Mutations in a minibinder directed at a K Homology domain-containing protein

The binder covers a patch of strands and adjoining loops on a K Homology domain-containing protein from Nocardia puris, where hydrophobic side chains lie among polar and positively charged ones. Structures and binding effects alike are a model's informed estimates, and none has been measured.

Target sequence: MAERRSSATETVTIGTTIYTVAMSTFVATLTGPRGATYTAVENIRSGTWSVITGSGRPLTVGGRVVRMRRHGNQFEVLGPAGPHSR

Starting binder, 93 residues: SEEEIEEEFERLIREVIPEEEEDSDEAIDLMIILIFYLLSKYFGDPKRLKMSKNPKVRRLFRKLLNAIRSGEKASKKEILKIFRELMKALRSQ

The binder's second helix lies across the target's Val41, Asn43, Arg45 and Ile52. Its third and fourth helices meet the target's Phe26, the fourth also touches Ile44, and the first reaches the loop from Gly56 to Pro58. Each step mutates the binder and is judged against the current lead, initially this starting design.

Step 1. Mutating Asp25 to Arg and Ile68 to Glu is predicted to diminish binding sharply. The complex can no longer be placed reliably. Asp25 formed a salt bridge with the target's Arg45, and Ile68 rested against its Ile44. Charge repulsion at the first site and lost hydrophobic contact at the second are both plausible causes.

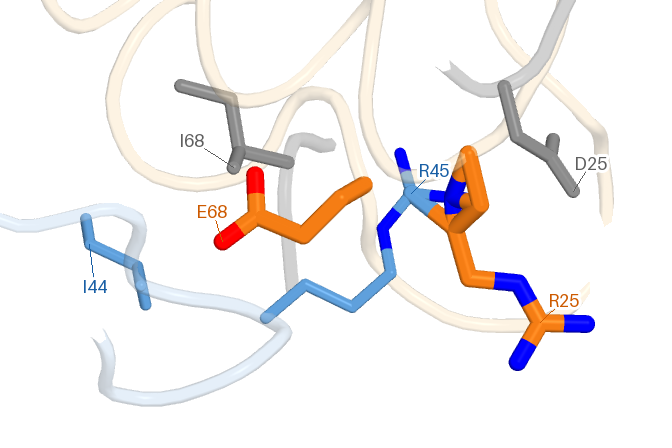
Asp25 to Arg and Ile68 to Glu near the target's Ile44 and Arg45, with old side chains gray, new ones orange and target residues blue. Throughout, dashed lines are the polar contacts of just the one model drawn; the description keeps to bonds found in a majority of the models.

Step 2. With Ile68 to Phe and Arg69 to Lys, the binder is predicted to bind far more weakly. Both fourth-helix positions still touch the target's Ile44, but nearby Leu65 leaves the target's Phe26. The bulkier ring may disturb how this helix sits.

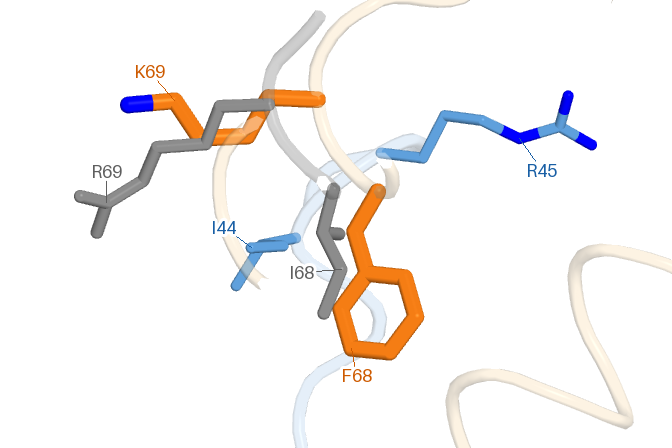
Ile68 to Phe and Arg69 to Lys beside the target's Ile44 and Arg45.

Step 3. Tyr37 to Trp with Arg69 to Lys leaves predicted binding essentially unchanged, and the pair is not kept. The larger ring, on the second helix, covers the same target residues: Thr39, Ile52 and Gly56. Lys69 stays on Ile44, while the binder's Val16 loses the target's Pro58. Tolerance of Lys69 here points toward Phe68 as the problem in step 2.

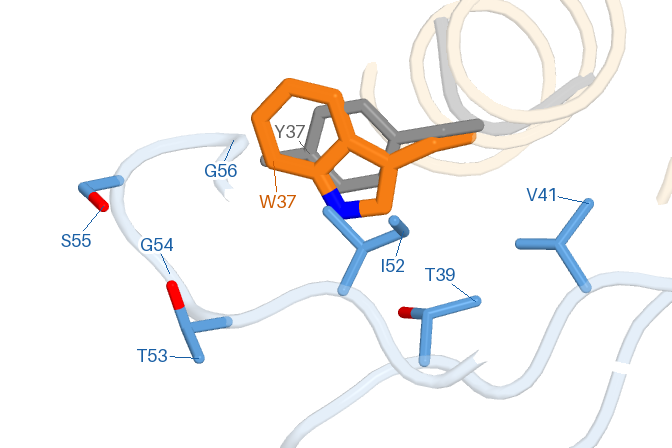
Tyr37 to Trp with the target's Thr39, Ile52 and Gly56.

Step 4. Changing Glu15 to Asp and Leu34 to Arg is predicted to diminish binding greatly. The shorter acid, on the first helix, loses the salt bridge to the target's Arg57. Arg34 hydrogen-bonds to the backbone of the target's Gly56, which leucine only grazed, but may bring unwelcome positive charge near Arg57. The binder's Leu65 also loses the target's Ile44.

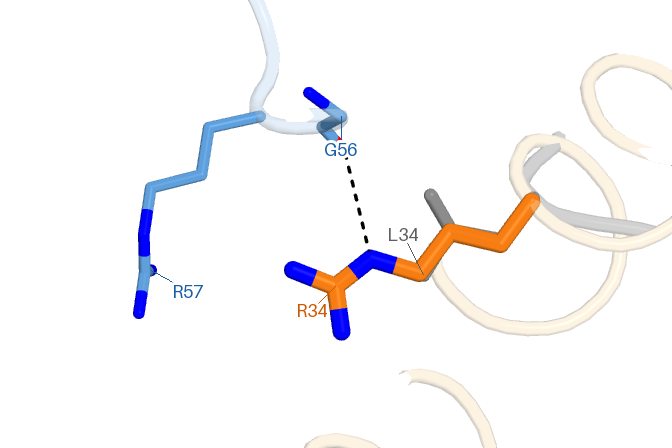
Leu34 to Arg beside the target's Gly56 and Arg57.

Step 5. The design with Val16 to Ala and Arg69 to Lys is predicted to bind more tightly and becomes the current lead, carrying both mutations forward. Alanine gives up valine's contact with the target's Pro58, and lysine touches Ile44 as arginine did. These contacts do not explain the gain.

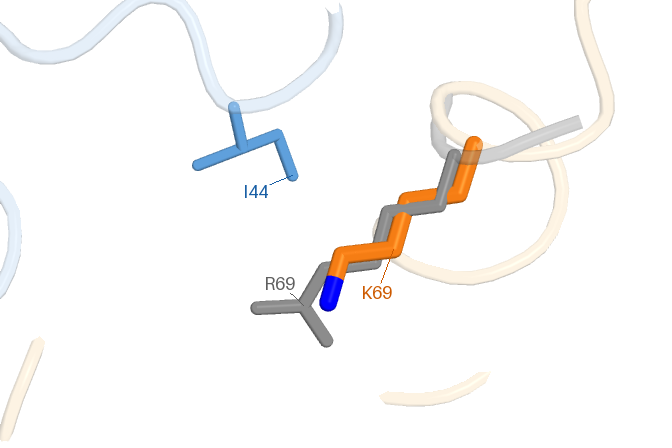
Arg69 to Lys against the target's Ile44.

Step 6. Asp29 to Tyr with Ile33 to Met is predicted to diminish binding severely. No dependable arrangement of the complex emerges. In the second helix, Asp29 hydrogen-bonded to the target's Asn43, and Ile33 nestled among its Val41, Asn43, Ser50 and Ile52. Tyrosine may be too bulky for the polar site, or flexible methionine may fit less snugly.

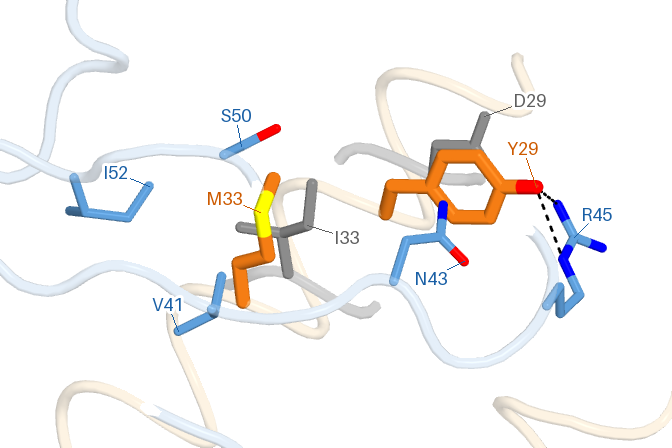
Asp29 to Tyr and Ile33 to Met with the target's Val41, Asn43, Arg45, Ser50 and Ile52.

Step 7. After Ile28 to Lys and Phe61 to Val, the binder is predicted to bind much more weakly. Its position on the target becomes uncertain. Ile28 lay against the target's Arg45, which could repel a lysine, while valine at fourth-helix position 61 may be too short to reach the target's Phe26.

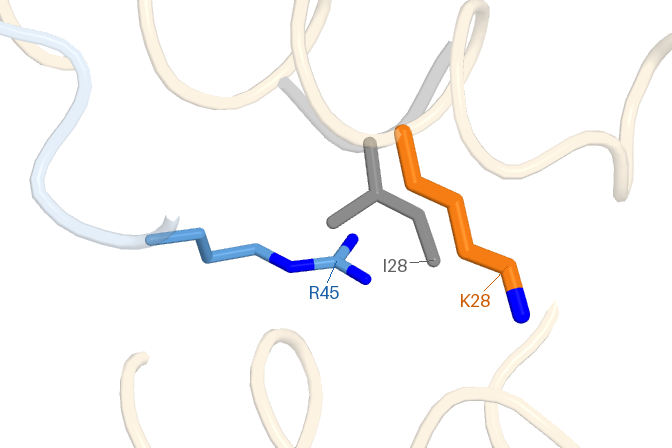
Ile28 to Lys next to the target's Arg45.

Step 8. Pro46 to Lys and Phe61 to Tyr together are predicted to diminish binding markedly. Proline, in the third helix, touched the target's Phe26 and Val27, whereas lysine finds no lasting partner. Tyr61 only brushes Phe26, and the binder's Phe36, Lys50 and Leu65 all lose it. Added polarity seems to undo the enclosure around this ring.

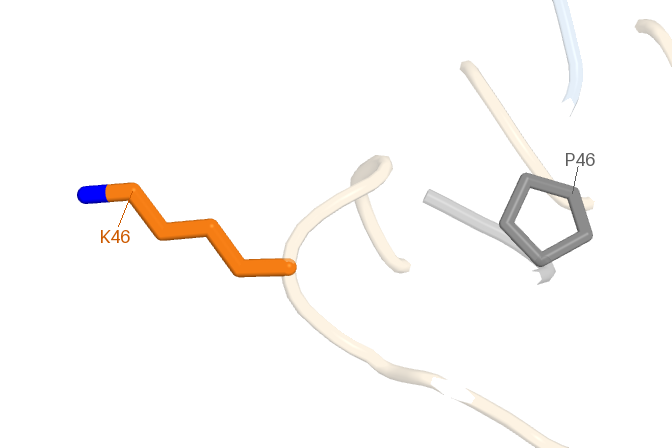
Pro46 to Lys, with the old binder laid onto the new pose and no target residue near enough to draw.

Step 9. The variant with Ile28 to Trp and Tyr37 to Ile is predicted to bind far more weakly. Its placement is too doubtful to assign contacts. Tryptophan may crowd the target's Arg45, or isoleucine may fail to span Thr39, Ile52 and Gly56 as an aromatic ring does.

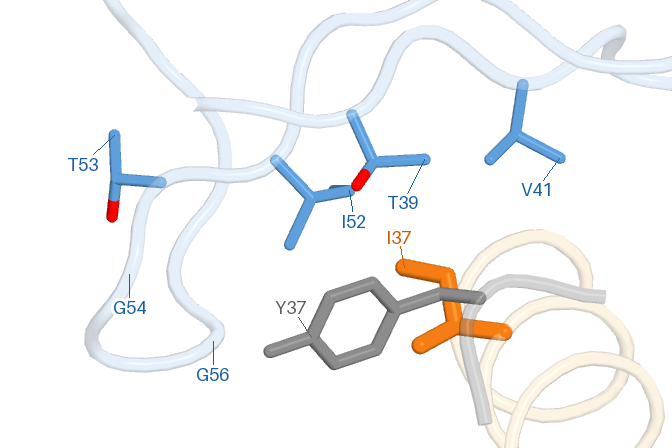
Tyr37 to Ile with the target's Thr39, Ile52 and Gly56.

Step 10. Ile33 to Val with Leu34 to Gln is predicted to diminish binding, though less drastically. Valine keeps isoleucine's target partners but, being one carbon smaller, may fill the site less well. Gln34 hydrogen-bonds to the backbone of the target's Gly56; as in step 4, this bond accompanies a poorer design.

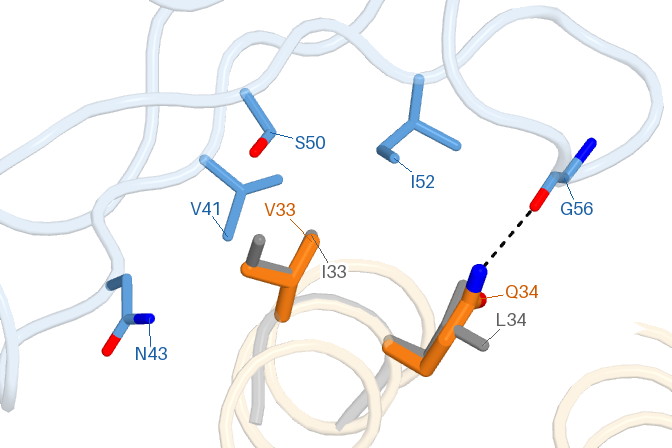
Ile33 to Val and Leu34 to Gln with the target's Val41, Asn43, Ser50, Ile52 and Gly56.

Step 11. Mutating Phe36 to Val and Ile68 to Val is predicted to diminish binding substantially. Position 36, on the second helix, trades the target's Phe26 for Val41 and Ile44. Val68 loses Ile44 and scarcely reaches Arg45, and the binder's Leu65 leaves Phe26. The smaller side chains probably leave this hydrophobic region underfilled.

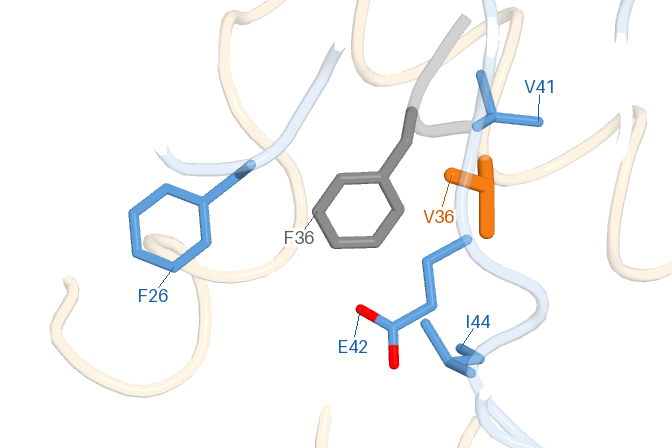
Phe36 to Val with the target's Phe26, Val41 and Ile44.

Step 12. With Leu12 to Asn and Asp45 to Pro, the design is predicted to bind much more weakly. Asn12 still meets the target's Gly56, but with a more polar surface. Proline, in a binder loop, loses aspartate's hydrogen bond to the target's Ser24 and may reshape the approach to the third helix, where Lys50 loses the target's Phe26.

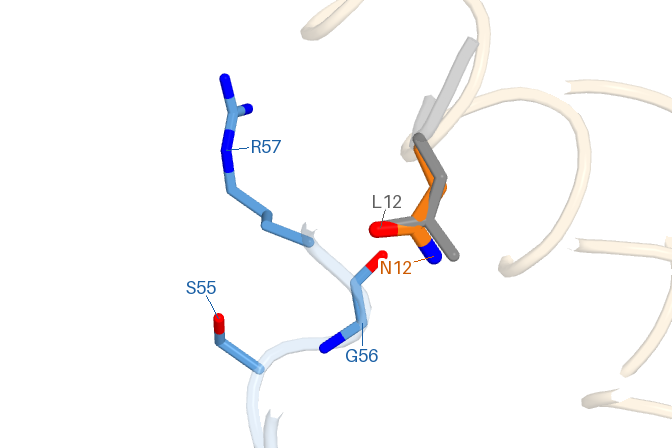
Leu12 to Asn beside the target's Ser55, Gly56 and Arg57.

Step 13. Ile28 to Phe with Tyr37 to Trp is predicted to boost binding, and both enter the current lead. Phe28 lies against the target's Arg45, possibly allowing a cation–π interaction, and Trp37 retains Thr39, Ile52 and Gly56. The binder's Ile32 gains the target's Asn43 and Phe36 gains Ile44, although Asp25 loses its bonds to Arg45. Trp37 brought no gain in step 3, which hints at Phe28, but the backgrounds differ.

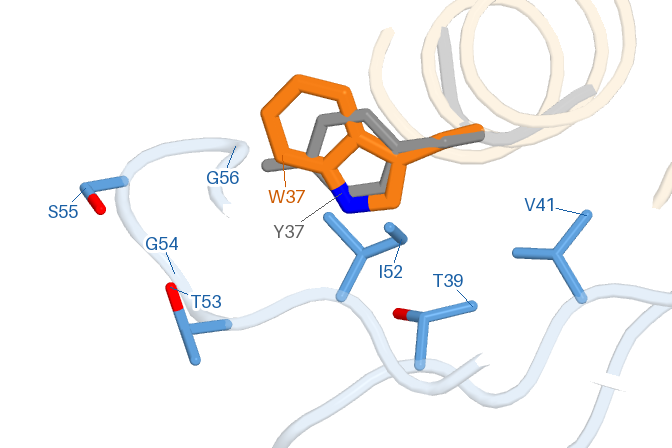
Tyr37 to Trp with the target's Thr39, Val41, Ile52 and Gly56.

Step 14. Leu30 to Met and Ser40 to Ala, both in the second helix, make little difference to predicted binding and are not retained. Methionine settles against the target's Pro58, which leucine hardly reached, while alanine skims Val27 as serine did. Contact with Pro58 again appears to matter little.

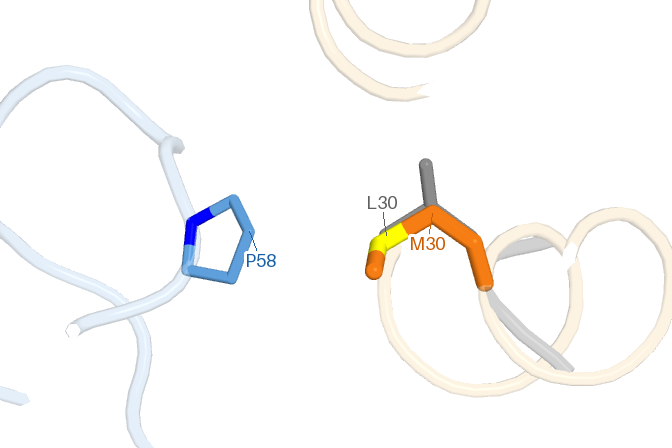
Leu30 to Met beside the target's Pro58.

Step 15. The binder carrying Glu4 to Asp and Phe36 to Leu is predicted to bind far more weakly. Position 4 has no stable target contact either way. Leu36 touches the target's Val41 instead of Phe26 and Ile44, so loss of the aromatic ring is the likelier cause, echoing step 11.

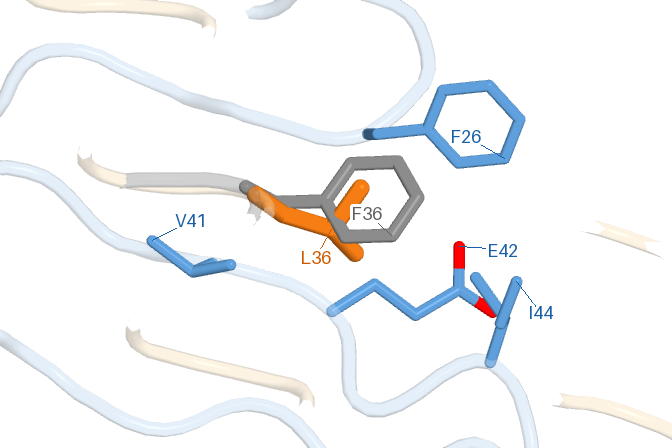
Phe36 to Leu with the target's Phe26, Val41 and Ile44.

Step 16. Arg14 to Ala with Glu15 to Asp holds predicted binding about level, and the current lead stands. Position 14 does not engage the target, and Asp15 forfeits the salt bridge to the target's Arg57. That bridge therefore seems dispensable, casting suspicion on Arg34 in step 4.

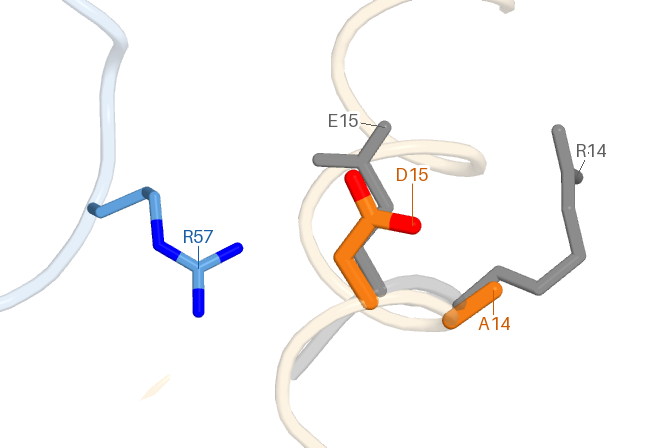
Arg14 to Ala and Glu15 to Asp with the target's Arg57.

Step 17. Asp29 to Phe with Phe61 to Leu is predicted to diminish binding steeply. No trustworthy binding geometry results. Phenylalanine cannot make aspartate's hydrogen bond to the target's Asn43, and leucine removes a ring that lay against Phe26. Either could be responsible.

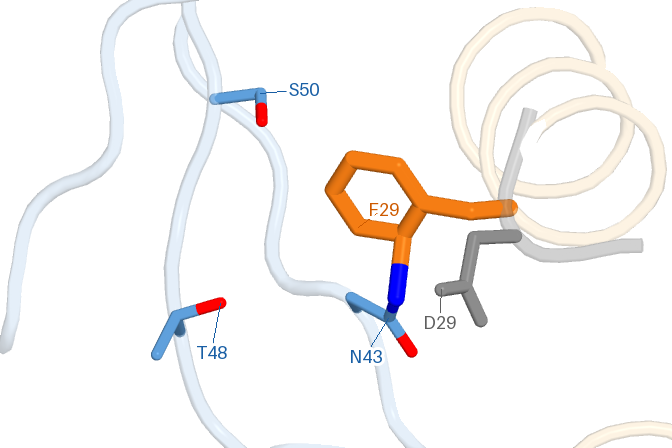
Asp29 to Phe with the target's Asn43, Thr48 and Ser50.

The best design is that of step 13, combining Val16 to Ala, Ile28 to Phe, Tyr37 to Trp and Arg69 to Lys. It is predicted to bind far more tightly than the start, with a confidently modelled interface.

Final sequence: SEEEIEEEFERLIREAIPEEEEDSDEAFDLMIILIFWLLSKYFGDPKRLKMSKNPKVRRLFRKLLNAIKSGEKASKKEILKIFRELMKALRSQ

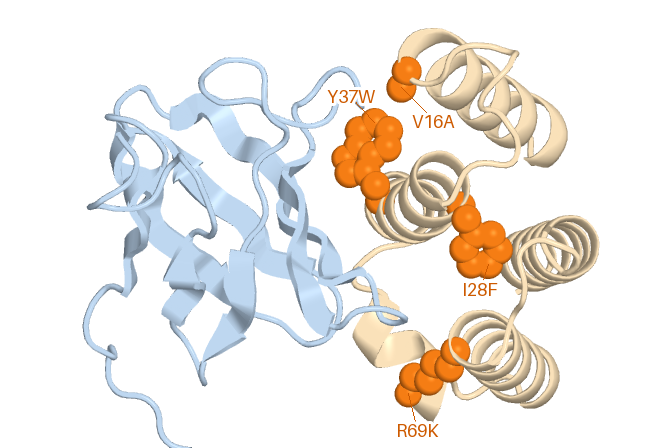
The final complex, with the target pale blue, the binder pale orange and side chains differing from the start as orange spheres.

The predictions favor a binder that encloses the target's Phe26 and Ile44 with phenylalanines at 36 and 61, Pro46, Leu65 and a medium-sized isoleucine at 68. Across the strands, they favor isoleucine at 33, tyrosine or tryptophan at 37, aspartate at 29 facing the target's Asn43, and phenylalanine at 28 against its Arg45. At the edges, they support keeping Leu12 and Asp45, whereas contact with the target's Pro58 and the salt bridges to its arginines appear expendable.

The predictions disfavor positive charge near those arginines, polar replacements for Leu34, aromatic rings at 29, and smaller or more polar side chains around the target's Phe26. Because every step changes a pair of residues, each single-position preference remains an inference.